Client: The target is a YlxR domain-containing protein from Actinomycetes: MAETGHLHAVRQPPLHASRRTCVGCRRRDDRSALLRVVALVVEGSAAHAVAVVPDTRERLPGRGAWLHPTADCLAEADRRRAFGRALRVNAALDLSRLREWIEQQ

The starting design is an antibody Fv: VH: QVQLQQSGPRLVRPSQTLSLTCAISGDSIKKKGIHWSWIRQSPSRGLEWLGRTYYRKKWHNDYAVSVKSRITVNPDTSRNQFTLQLNSVTPEDTALYYCARADLIARDAILDYWGQGTLVTVSS VL: QSALTQPASVSGSPGQSITISCTGTSSDIRGIAFVTWYQQHPDKAPKVLLYYASVRESGVSSRFSGSKSGNTASLTISGLQAEDQADYHCSSSPTTKTIVFGGGTKLTVL

The two are predicted to dock like this:
């Protein structure tokens, strides 16, 4: 009984636990200013077997990366091939859905 | 808690305009990354997305090809609501109409909050 | 006309597993990876179950799972319960400006 719901015994994170580094510009920012992105396997595409998708609900399983949701940071992350390294994916990446989401912001 | 409340007439005569209103509480109609949609449902066609409105620097609309010539979706920021107008209705427009919030996770929308539904009959 | 094909009905007994398919056309092979599933009880609006084909919405039982293969997404309900009797819909966005739904599947729990 004493340990369950012991939210109470849960350690508080360090003051900076809510900050993340943008894979585009490499600057740290509040988690709330960044978009979590994850890799999703997309069958039926030999050229791009993996998509990088927005995770606005922050509930997608697997390794995530963080990005300022701007065209500039997307372009920089793409140019530097940062998504593959950050997500640990060794495949060609489809960024189209991420790009579309950012353009609609 | 986000809630969508629909209102409007339930009987419309052929050739007239179907008009429905969706009032939003617990959320702003201008919320970034959110689209506001109308969907209808009938036994013969199932669920059918009709169109949406959303704010991105200005107001935008997208409409399903099947109704594009007859549909208008208008936001009203002062009342935090949006409307559906469907012109020149026929009995084939008889359906249960829903408004819904679309949480946009790219182009792949999650319709996570829905109004209560309004059954609209188009009949003489 | 729906671009997503679902069986009109499926049935199962309590405790069994059932699967509902959602098959797209070959014109947007990638759309199936991003299918959203909805549950709709009689006289109620649809409720989100899964998005991105397999990711459960908050509060959805782990008895609901999703998968995809080729042009087909599948919703599996394990440990079938009476309250699972409902209509089930899949949806996708074949373009940046459209949303389409499957024809819907009526699940009967015997």
């Amino acid at each position: 009984m004493a340990e369950t719901g012991h939210l109470h015994a849960v350690r508080q994170p360090p003051l900076h636990a809510s900050r993340r580094t943008c894979v585009g510009c490499r600057r740290r920012d509040d988690r709330s200013a960044l978009l979590r992105v994850v890799a999703l396997v997309v069958e039926g595409s030999a050229a791009h077997a993996v998509a990088v998708v927005p995770d606005t609900r922050e509930r997608l399983p697997g390794r995530g990366a963080w990005l300022h949701p701007t065209a500039d940071c997307l372009a920089e992350a793409d140019r530097r091939r940062a998504f593959g390294r950050a997500l640990r994916v060794n495949a060609a990446l489809d960024l189209s859905r991420l790009r579309e989401w950012i353009e609609q912001q | 808690q986000v809630q969508l409340q629909q209102s409007g007439p339930r009987l419309v005569r052929p050739s007239q305009t179907l008009s429905l209103t969706c009032a939003i509480s617990g959320d702003s109609i201008k919320k970034k990354g959110i689209h506001w949609s109308w969907i209808r449902q009938s036994p013969s066609r199932g669920l059918e997305w009709l169109g949406r409105t959303y704010y991105r620097k200005k107001w935008h609309n997208d409409y399903a090809v099947s109704v594009k010539s007859r549909i208008t979706v208008n936001p009203d920021t002062s009342r935090n609501q949006f409307t559906l107008q469907l012109n020149s209705v026929t009995p084939e427009d008889t359906a249960l109409y829903y408004c819904a919030r679309a949480d946009l996770i790219a182009r792949d929308a999650i319709l996570d909050y829905w109004g209560q539904g309004t059954l609209v009959t188009v009949s003489s | 006309q729906s671009a997503l094909t679902q069986p009109a009905s499926v049935s199962g007994s309590p405790g069994q597993s059932i699967t509902i398919s959602c098959t797209g056309t070959s014109s947007d092979i990638r759309g199936i990876a991003f299918v959203t599933w909805y549950q709709q009880h009689p006289d109620k609006a649809p409720k989100v179950l899964l998005y991105y084909a397999s990711v459960r919405e908050s509060g959805v039982s782990s008895r609901f799972s999703g998968s995809k293969s080729g042009n087909t997404a599948s919703l599996t309900i394990s440990g079938l319960q009476a309250e699972d009797q409902a209509d089930y819909h899949c949806s996708s966005s074949p373009t940046t400006k459209t949303i389409v739904f499957g024809g819907g599947t009526k699940l009967t729990v015997l």

How does it sit?

Consultant: The interfaces are generated by a model and the binding effects predicted from them, so neither is measured. Numbering runs sequentially along each chain; antibody residues are marked heavy or light, and all others are the target's.

Heavy Arg56 holds the target's C-terminal end, Glu103 to Gln105. Heavy Asp103, heavy Asp112 and light Glu57 form salt bridges with Arg57. CDR-H3 also meets the helix bearing Arg97 and Trp101, while the light chain covers Leu40, Val42, Val53 and Leu60.

Client: The first round is heavy R107Y + light I29V + light F34L. Heavy Arg107 pairs with Glu100 but lies near Arg97, light Ile29 touches Gly44, and light Phe34 covers Leu40, Val42, Val53 and Arg97. What happens?

Consultant: By the model, this design is more likely to bind, so it becomes the template for further substitutions. The pose shifts: heavy Tyr107 rests on Val53 and Arg97, light Leu34 keeps Leu40, and light Val29 has no stable partner. Heavy Arg52 gains a hydrogen bond to Gln104 and heavy Ile105 a backbone pairing with Thr56, though heavy Asp108 loses its bridge to Arg97. Relief of charge repulsion may help, but no substitution can be credited alone.

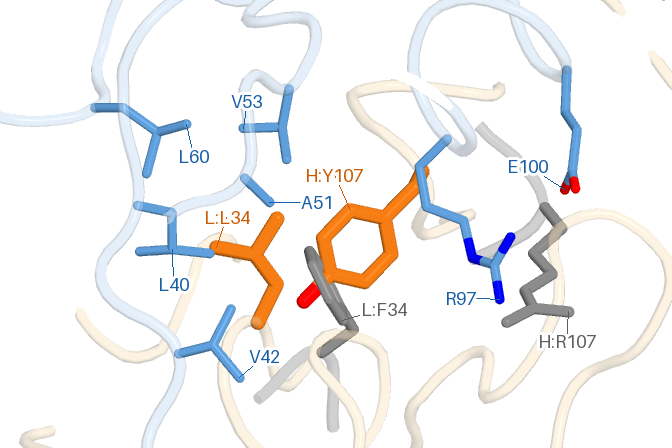
Light F34L + heavy R107Y, with old side chains gray, new ones orange, and target residues including Leu40, Val53 and Arg97 blue. Only one of the repeated predictions is pictured each time, with dashes for its possible hydrogen bonds; the discussion ignores those that don't recur across predictions.

Client: What about light R30L? In the template, this CDR-L1 arginine lies against Arg97.

Consultant: Binding is more likely in the model, and this becomes the template. Light Leu30 nestles against Leu40, Ala51 and Arg97, and light Pro94 and light Thr96 now reach Arg97 too. Leucine probably removes a repulsion between positive charges while suiting the nonpolar patch beside it.

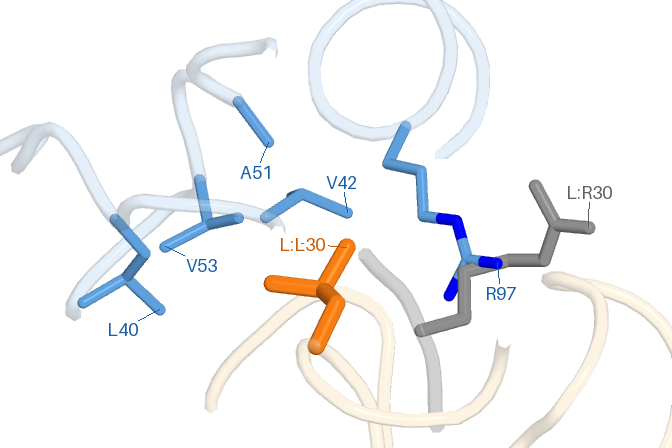
Light R30L near target Leu40, Ala51 and Arg97, with the old binder laid onto the new pose.

Client: And light T98S, at a CDR-L3 position with no lasting target contact?

Consultant: The model finds it about as likely to bind, so the template stays. Serine finds no partner either, which may explain the indifference, although light Thr96 slips off Arg97.

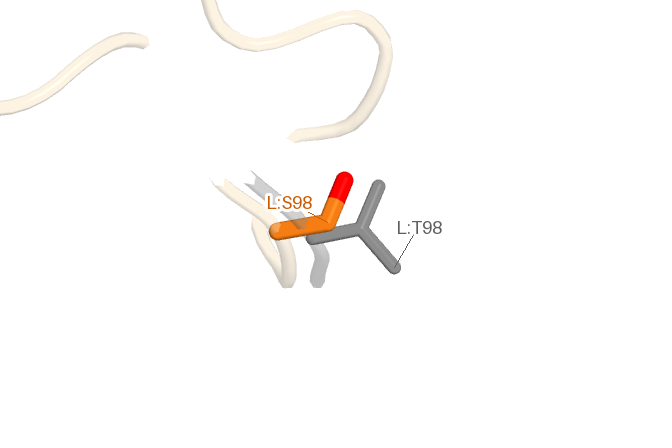
Light T98S, with no target residue close enough to draw.

Client: Next is heavy K32T + heavy I105S + light Y52D. Heavy Lys32 touches Gln105, and heavy Ile105 meets Thr56 and Arg57. Light Tyr52 lies along the loop from Asp55 to Leu60, hydrogen-bonding to Asp55 and the backbone.

Consultant: That design is far less likely to bind, by the model. It has no reliable predicted placement, so contacts cannot explain the result. Putting aspartate near Asp55 and shrinking heavy Ile105 are both plausible costs.

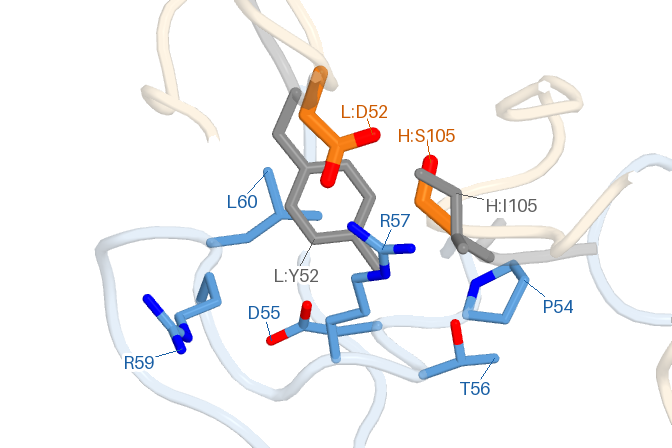
Light Y52D + heavy I105S beside target Asp55, Thr56, Arg57 and Leu60.

Client: How about heavy R56H + light V29A + light V55Y? Heavy Arg56 bonds to the backbone of Ile102, Glu103 and Gln105; light Val29 now touches Val42, and light Val55 touches Arg59.

Consultant: The model makes binding much less likely. Heavy His56 still bonds to the target's tail but misses Ile102, light Ala29 only grazes Val42, and light Tyr55 lies on Leu60 and Pro61. Light Leu30 also leaves Leu40 and Ala51. Loosened light-chain packing may matter, but this round cannot separate the causes.

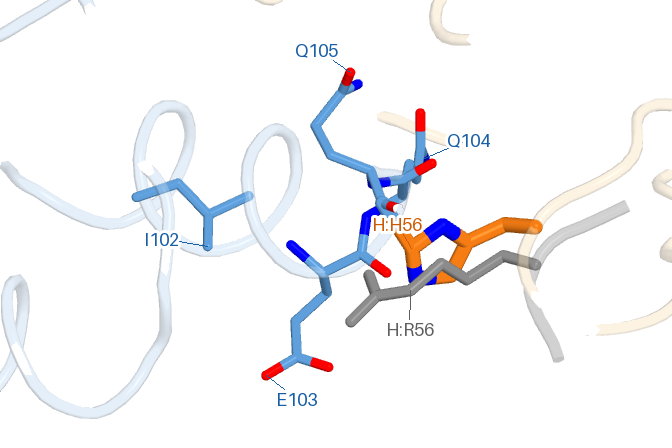
Heavy R56H beside target Ile102 through Gln105.

Client: Consider heavy G33Y + light L30F + light Y52F. Heavy Gly33 skims Gln105, light Leu30 sits on Leu40, Ala51 and Arg97, and light Tyr52 bonds to the Asp55 loop.

Consultant: This one is predicted less likely to bind. In a shifted pose, heavy Tyr33 reaches Thr56 and Trp101, light Phe30 covers Leu40, Val42 and Ala51, and light Phe52 turns to Leu40, Leu60 and Pro61. The new packing apparently fails to repay hydrogen bonds lost at the loop and tail.

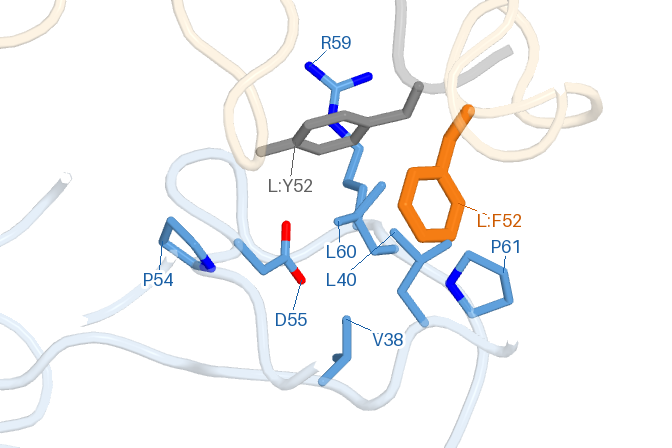
Light Y52F among target Leu40, Asp55, Leu60 and Pro61.

Client: What does heavy R56K do to that CDR-H2 arginine's hold on Ile102 through Gln105?

Consultant: The modelled likelihood of binding is about the same, and the template is kept. Lysine still bonds to the backbone of Ile102 and Glu103 and lies along the tail. Either long, positive side chain seems to suit the carbonyls exposed where the helix ends.

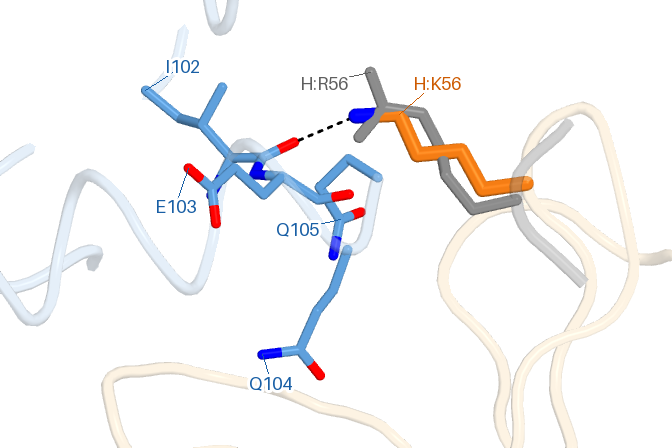
Heavy R56K beside target Ile102 through Gln105.

Client: Then heavy H35K + heavy I105S + heavy A109G? Heavy His35 touches Gln104, heavy Ile105 meets Thr56 and Arg57, and heavy Ala109 has no regular partner.

Consultant: Binding becomes far less likely, by the model. The pose moves, heavy Lys35 only brushes Glu100 and Gln104, and heavy Gly109 stays unengaged. Heavy Ser105 retains a bond to Thr56 but loses the backbone pairing and Arg57, and heavy Asp103 loses its salt bridge. Smaller side chains may leave CDR-H3 too flexible, though the lysine could also contribute.

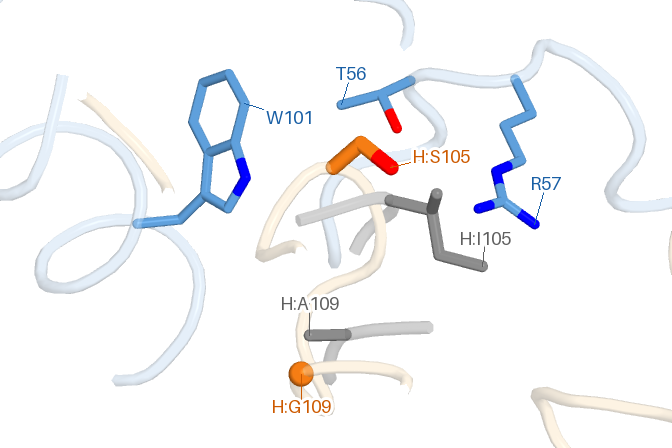
Heavy I105S + heavy A109G near target Thr56, Arg57 and Trp101.

Client: What about heavy A106P? The alanine's backbone hydrogen-bonds to Trp101.

Consultant: By the model, it is much less likely to bind. Proline hardly reaches Trp101, the neighbouring backbone pairing with Thr56 goes, and heavy Arg52 and heavy Tyr54 release Gln104. Proline lacks an amide hydrogen and restricts the backbone, so it probably distorts CDR-H3.

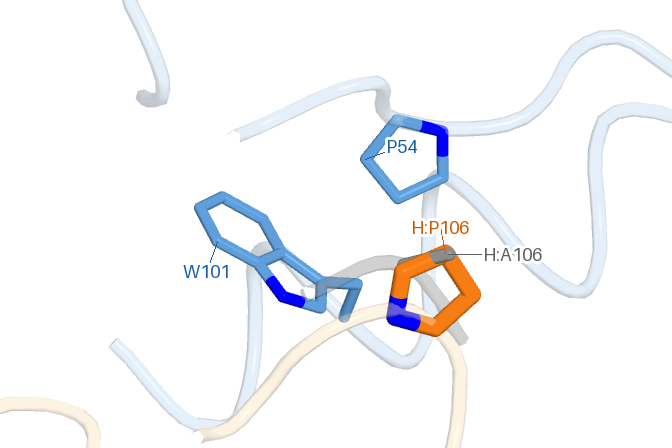
Heavy A106P near target Pro54 and Trp101.

Client: And heavy H35Q + heavy A106I + light S26Q? Heavy His35 meets Gln104, heavy Ala106 bonds to Trp101, and light Ser26 has no consistent contact.

Consultant: The predicted chance of binding is far lower. Heavy Gln35 and heavy Ile106 merely graze those partners, light Gln26 finds none, and the hold on the tail loosens. Together with the proline result, this suggests heavy position 106 tolerates little change in shape, although isoleucine is not tested alone.

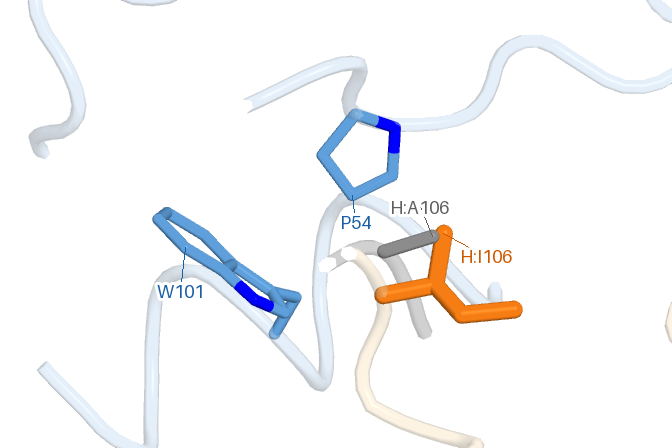
Heavy A106I near target Pro54 and Trp101.

Client: Take heavy D103M + heavy L104Y + light L30Y. Heavy Asp103 pairs with Arg57, heavy Leu104 rests on Trp101, and light Leu30 covers Leu40, Ala51 and Arg97.

Consultant: The model rates this far less likely to bind. Heavy Met103 touches Arg57 without a salt bridge, while heavy Tyr104 keeps Trp101 and adds a backbone bond to it. Light Tyr30 trades Leu40 and Ala51 for Val42 and a hydrogen bond to Asp94. Lost charge pairing and lost nonpolar fit could both be responsible.

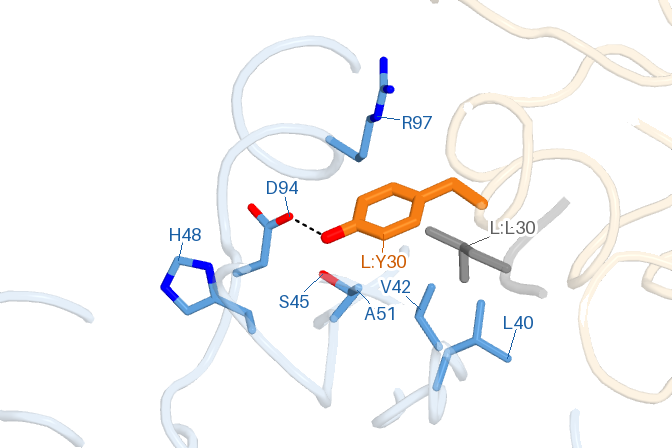
Light L30Y among target Leu40, Val42, Ala51, Asp94 and Arg97.

Client: What of heavy I105L? The isoleucine pairs backbones with Thr56 and leans on Arg57.

Consultant: It leaves the design much less likely to bind, by the model. Leucine still touches Arg57, but its backbone bonds to Trp101 instead of Thr56, and light Tyr52 loses Arg57. Isoleucine branches next to the backbone, unlike leucine or serine, and that may set the loop's shape.

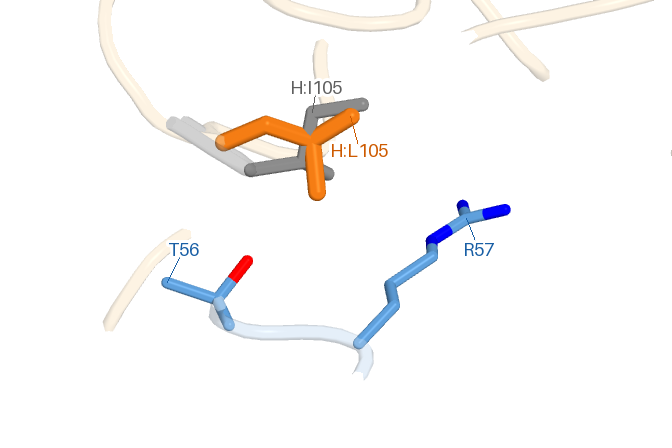
Heavy I105L beside target Thr56 and Arg57.

Client: Next, heavy R56V + heavy L104Y + light L34I. Heavy Arg56 bonds to the tail, heavy Leu104 meets Trp101, and light Leu34 spans Leu40 and Leu60.

Consultant: Binding is less likely, according to the model. Heavy Val56 touches Gln104 and Gln105 without hydrogen bonds, heavy Tyr104 only skims Thr56 and Trp101, and light Ile34 keeps just Leu40. The cost may be spread across these sites.

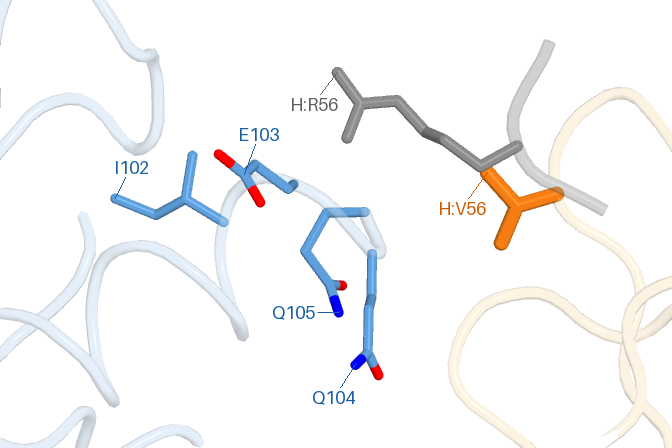
Heavy R56V beside target Ile102 through Gln105.

Client: How does heavy I110E + light L34V + light S93T fare? Heavy Ile110 brushes Arg57, light Leu34 meets Leu40 and Leu60, and light Ser93 has no settled contact.

Consultant: It is far less likely to bind in the model. Heavy Glu110 gains a salt bridge to Arg57 and light Thr93 a backbone bond to Arg97, but light Val34 scarcely reaches Leu40. Bonds to Asp55, Thr56 and Gln104 disappear elsewhere, and the new polar contacts apparently cannot compensate.

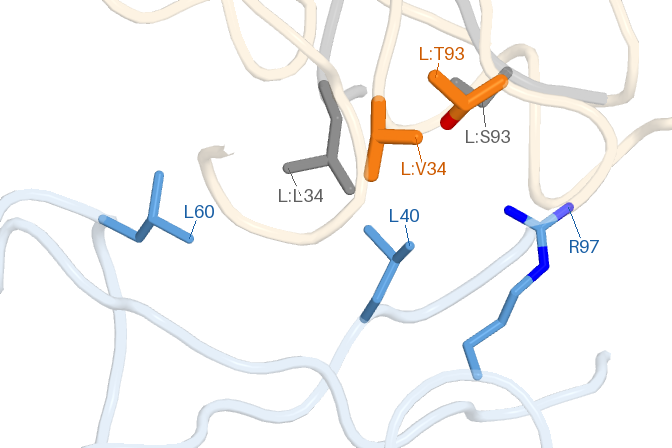
Light L34V + light S93T near target Leu40, Leu60 and Arg97.

Client: What about light V55Y alone? That CDR-L2 valine rests on Arg59.

Consultant: The model finds binding much less likely. Tyrosine again settles on Leu60 and Pro61, while light Leu30 leaves Leu40 and heavy-chain bonds to Thr56 and Gln104 break. The larger ring probably unseats the antibody, and could be enough to explain the earlier round containing it.

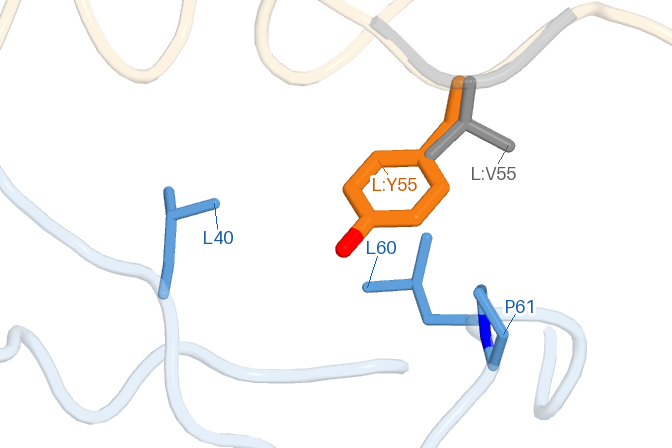
Light V55Y near target Leu40, Leu60 and Pro61, with the old binder laid onto the new pose.

Client: And heavy R52A, where the CDR-H2 arginine hydrogen-bonds to Gln104?

Consultant: By the model, the design is far less likely to bind. Alanine has no stable contact, heavy Ala106 loses its bond to Trp101, and light Leu30 leaves Ala51. The arginine seems to steady the interface well beyond its own partner.

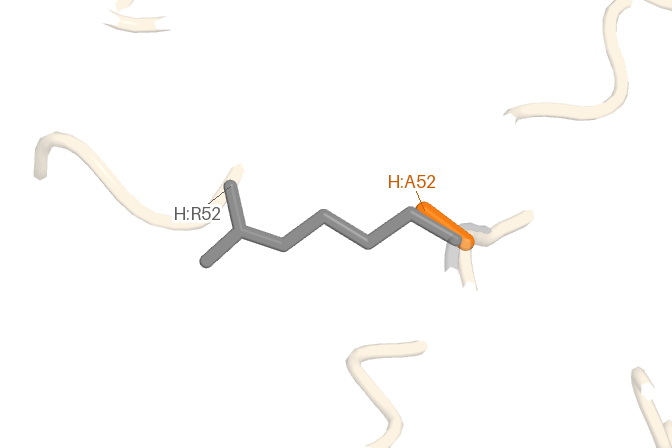
Heavy R52A, with the old binder laid onto the new pose and no target residue close enough to draw.

Client: What does light Y52F do alone? The tyrosine bonds to Asp55 and the backbone of Thr56 and Arg57.

Consultant: It makes binding far less likely, the model predicts. Phenylalanine loses those bonds and moves to Leu40, Leu60 and Pro61, and heavy Ile105 releases Thr56. The hydroxyl probably anchors the ring against the polar loop. The contacts do not establish why the earlier combination containing this substitution suffers less.

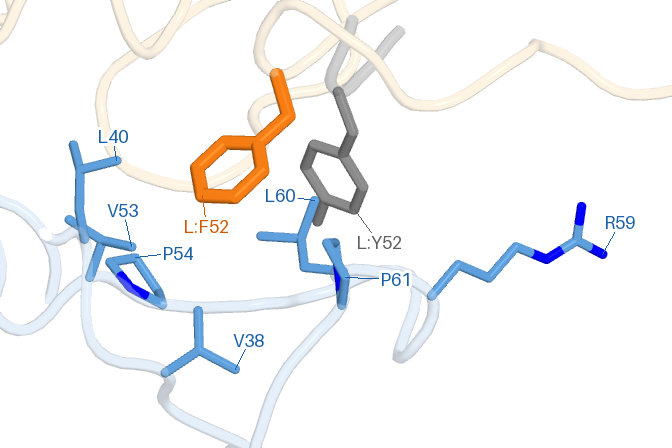
Light Y52F among target Leu40, Pro54, Leu60 and Pro61.

Client: Which design comes out best overall?

Consultant: The template from the second round, carrying heavy R107Y + light I29V + light R30L + light F34L. By the model, it has a confident interface and is far more likely to bind than the start: VH: QVQLQQSGPRLVRPSQTLSLTCAISGDSIKKKGIHWSWIRQSPSRGLEWLGRTYYRKKWHNDYAVSVKSRITVNPDTSRNQFTLQLNSVTPEDTALYYCARADLIAYDAILDYWGQGTLVTVSS VL: QSALTQPASVSGSPGQSITISCTGTSSDVLGIALVTWYQQHPDKAPKVLLYYASVRESGVSSRFSGSKSGNTASLTISGLQAEDQADYHCSSSPTTKTIVFGGGTKLTVL

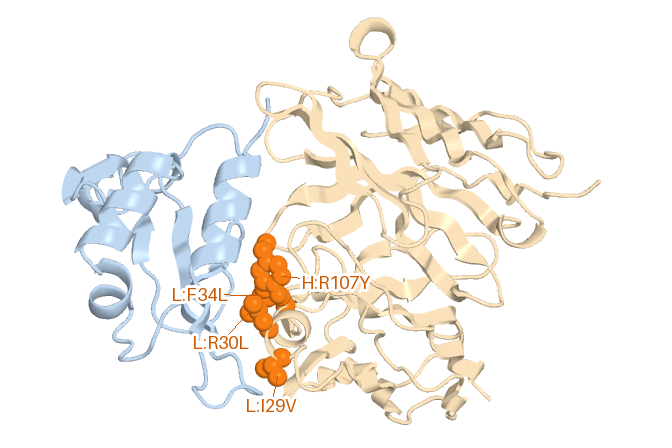
The whole final complex, with the target pale blue, the binder pale orange, and side chains that differ from the start as orange spheres.

Client: So what does this target want from a binder?

Consultant: The predictions favor uncharged packing around Leu40, Ala51, Val53 and Arg97. Light Leu30 is the clearest case, with heavy Tyr107 and light Leu34 supported as part of a combination.

Along Asp55 to Arg59, they favor the hydroxyl of light Tyr52, the branching of heavy Ile105 and a compact light Val55, with acidic heavy Asp103 and light Glu57 facing Arg57. They also favor a small heavy Ala106 beside Trp101, heavy Arg52 bonding to Gln104, and arginine or lysine at heavy position 56 for the tail's backbone.

They argue against positive charge beside Arg97, proline at heavy position 106, a bulky ring at light position 55, and new contacts gained at the expense of the hydrogen bonds to Asp55, Thr56 and Gln104.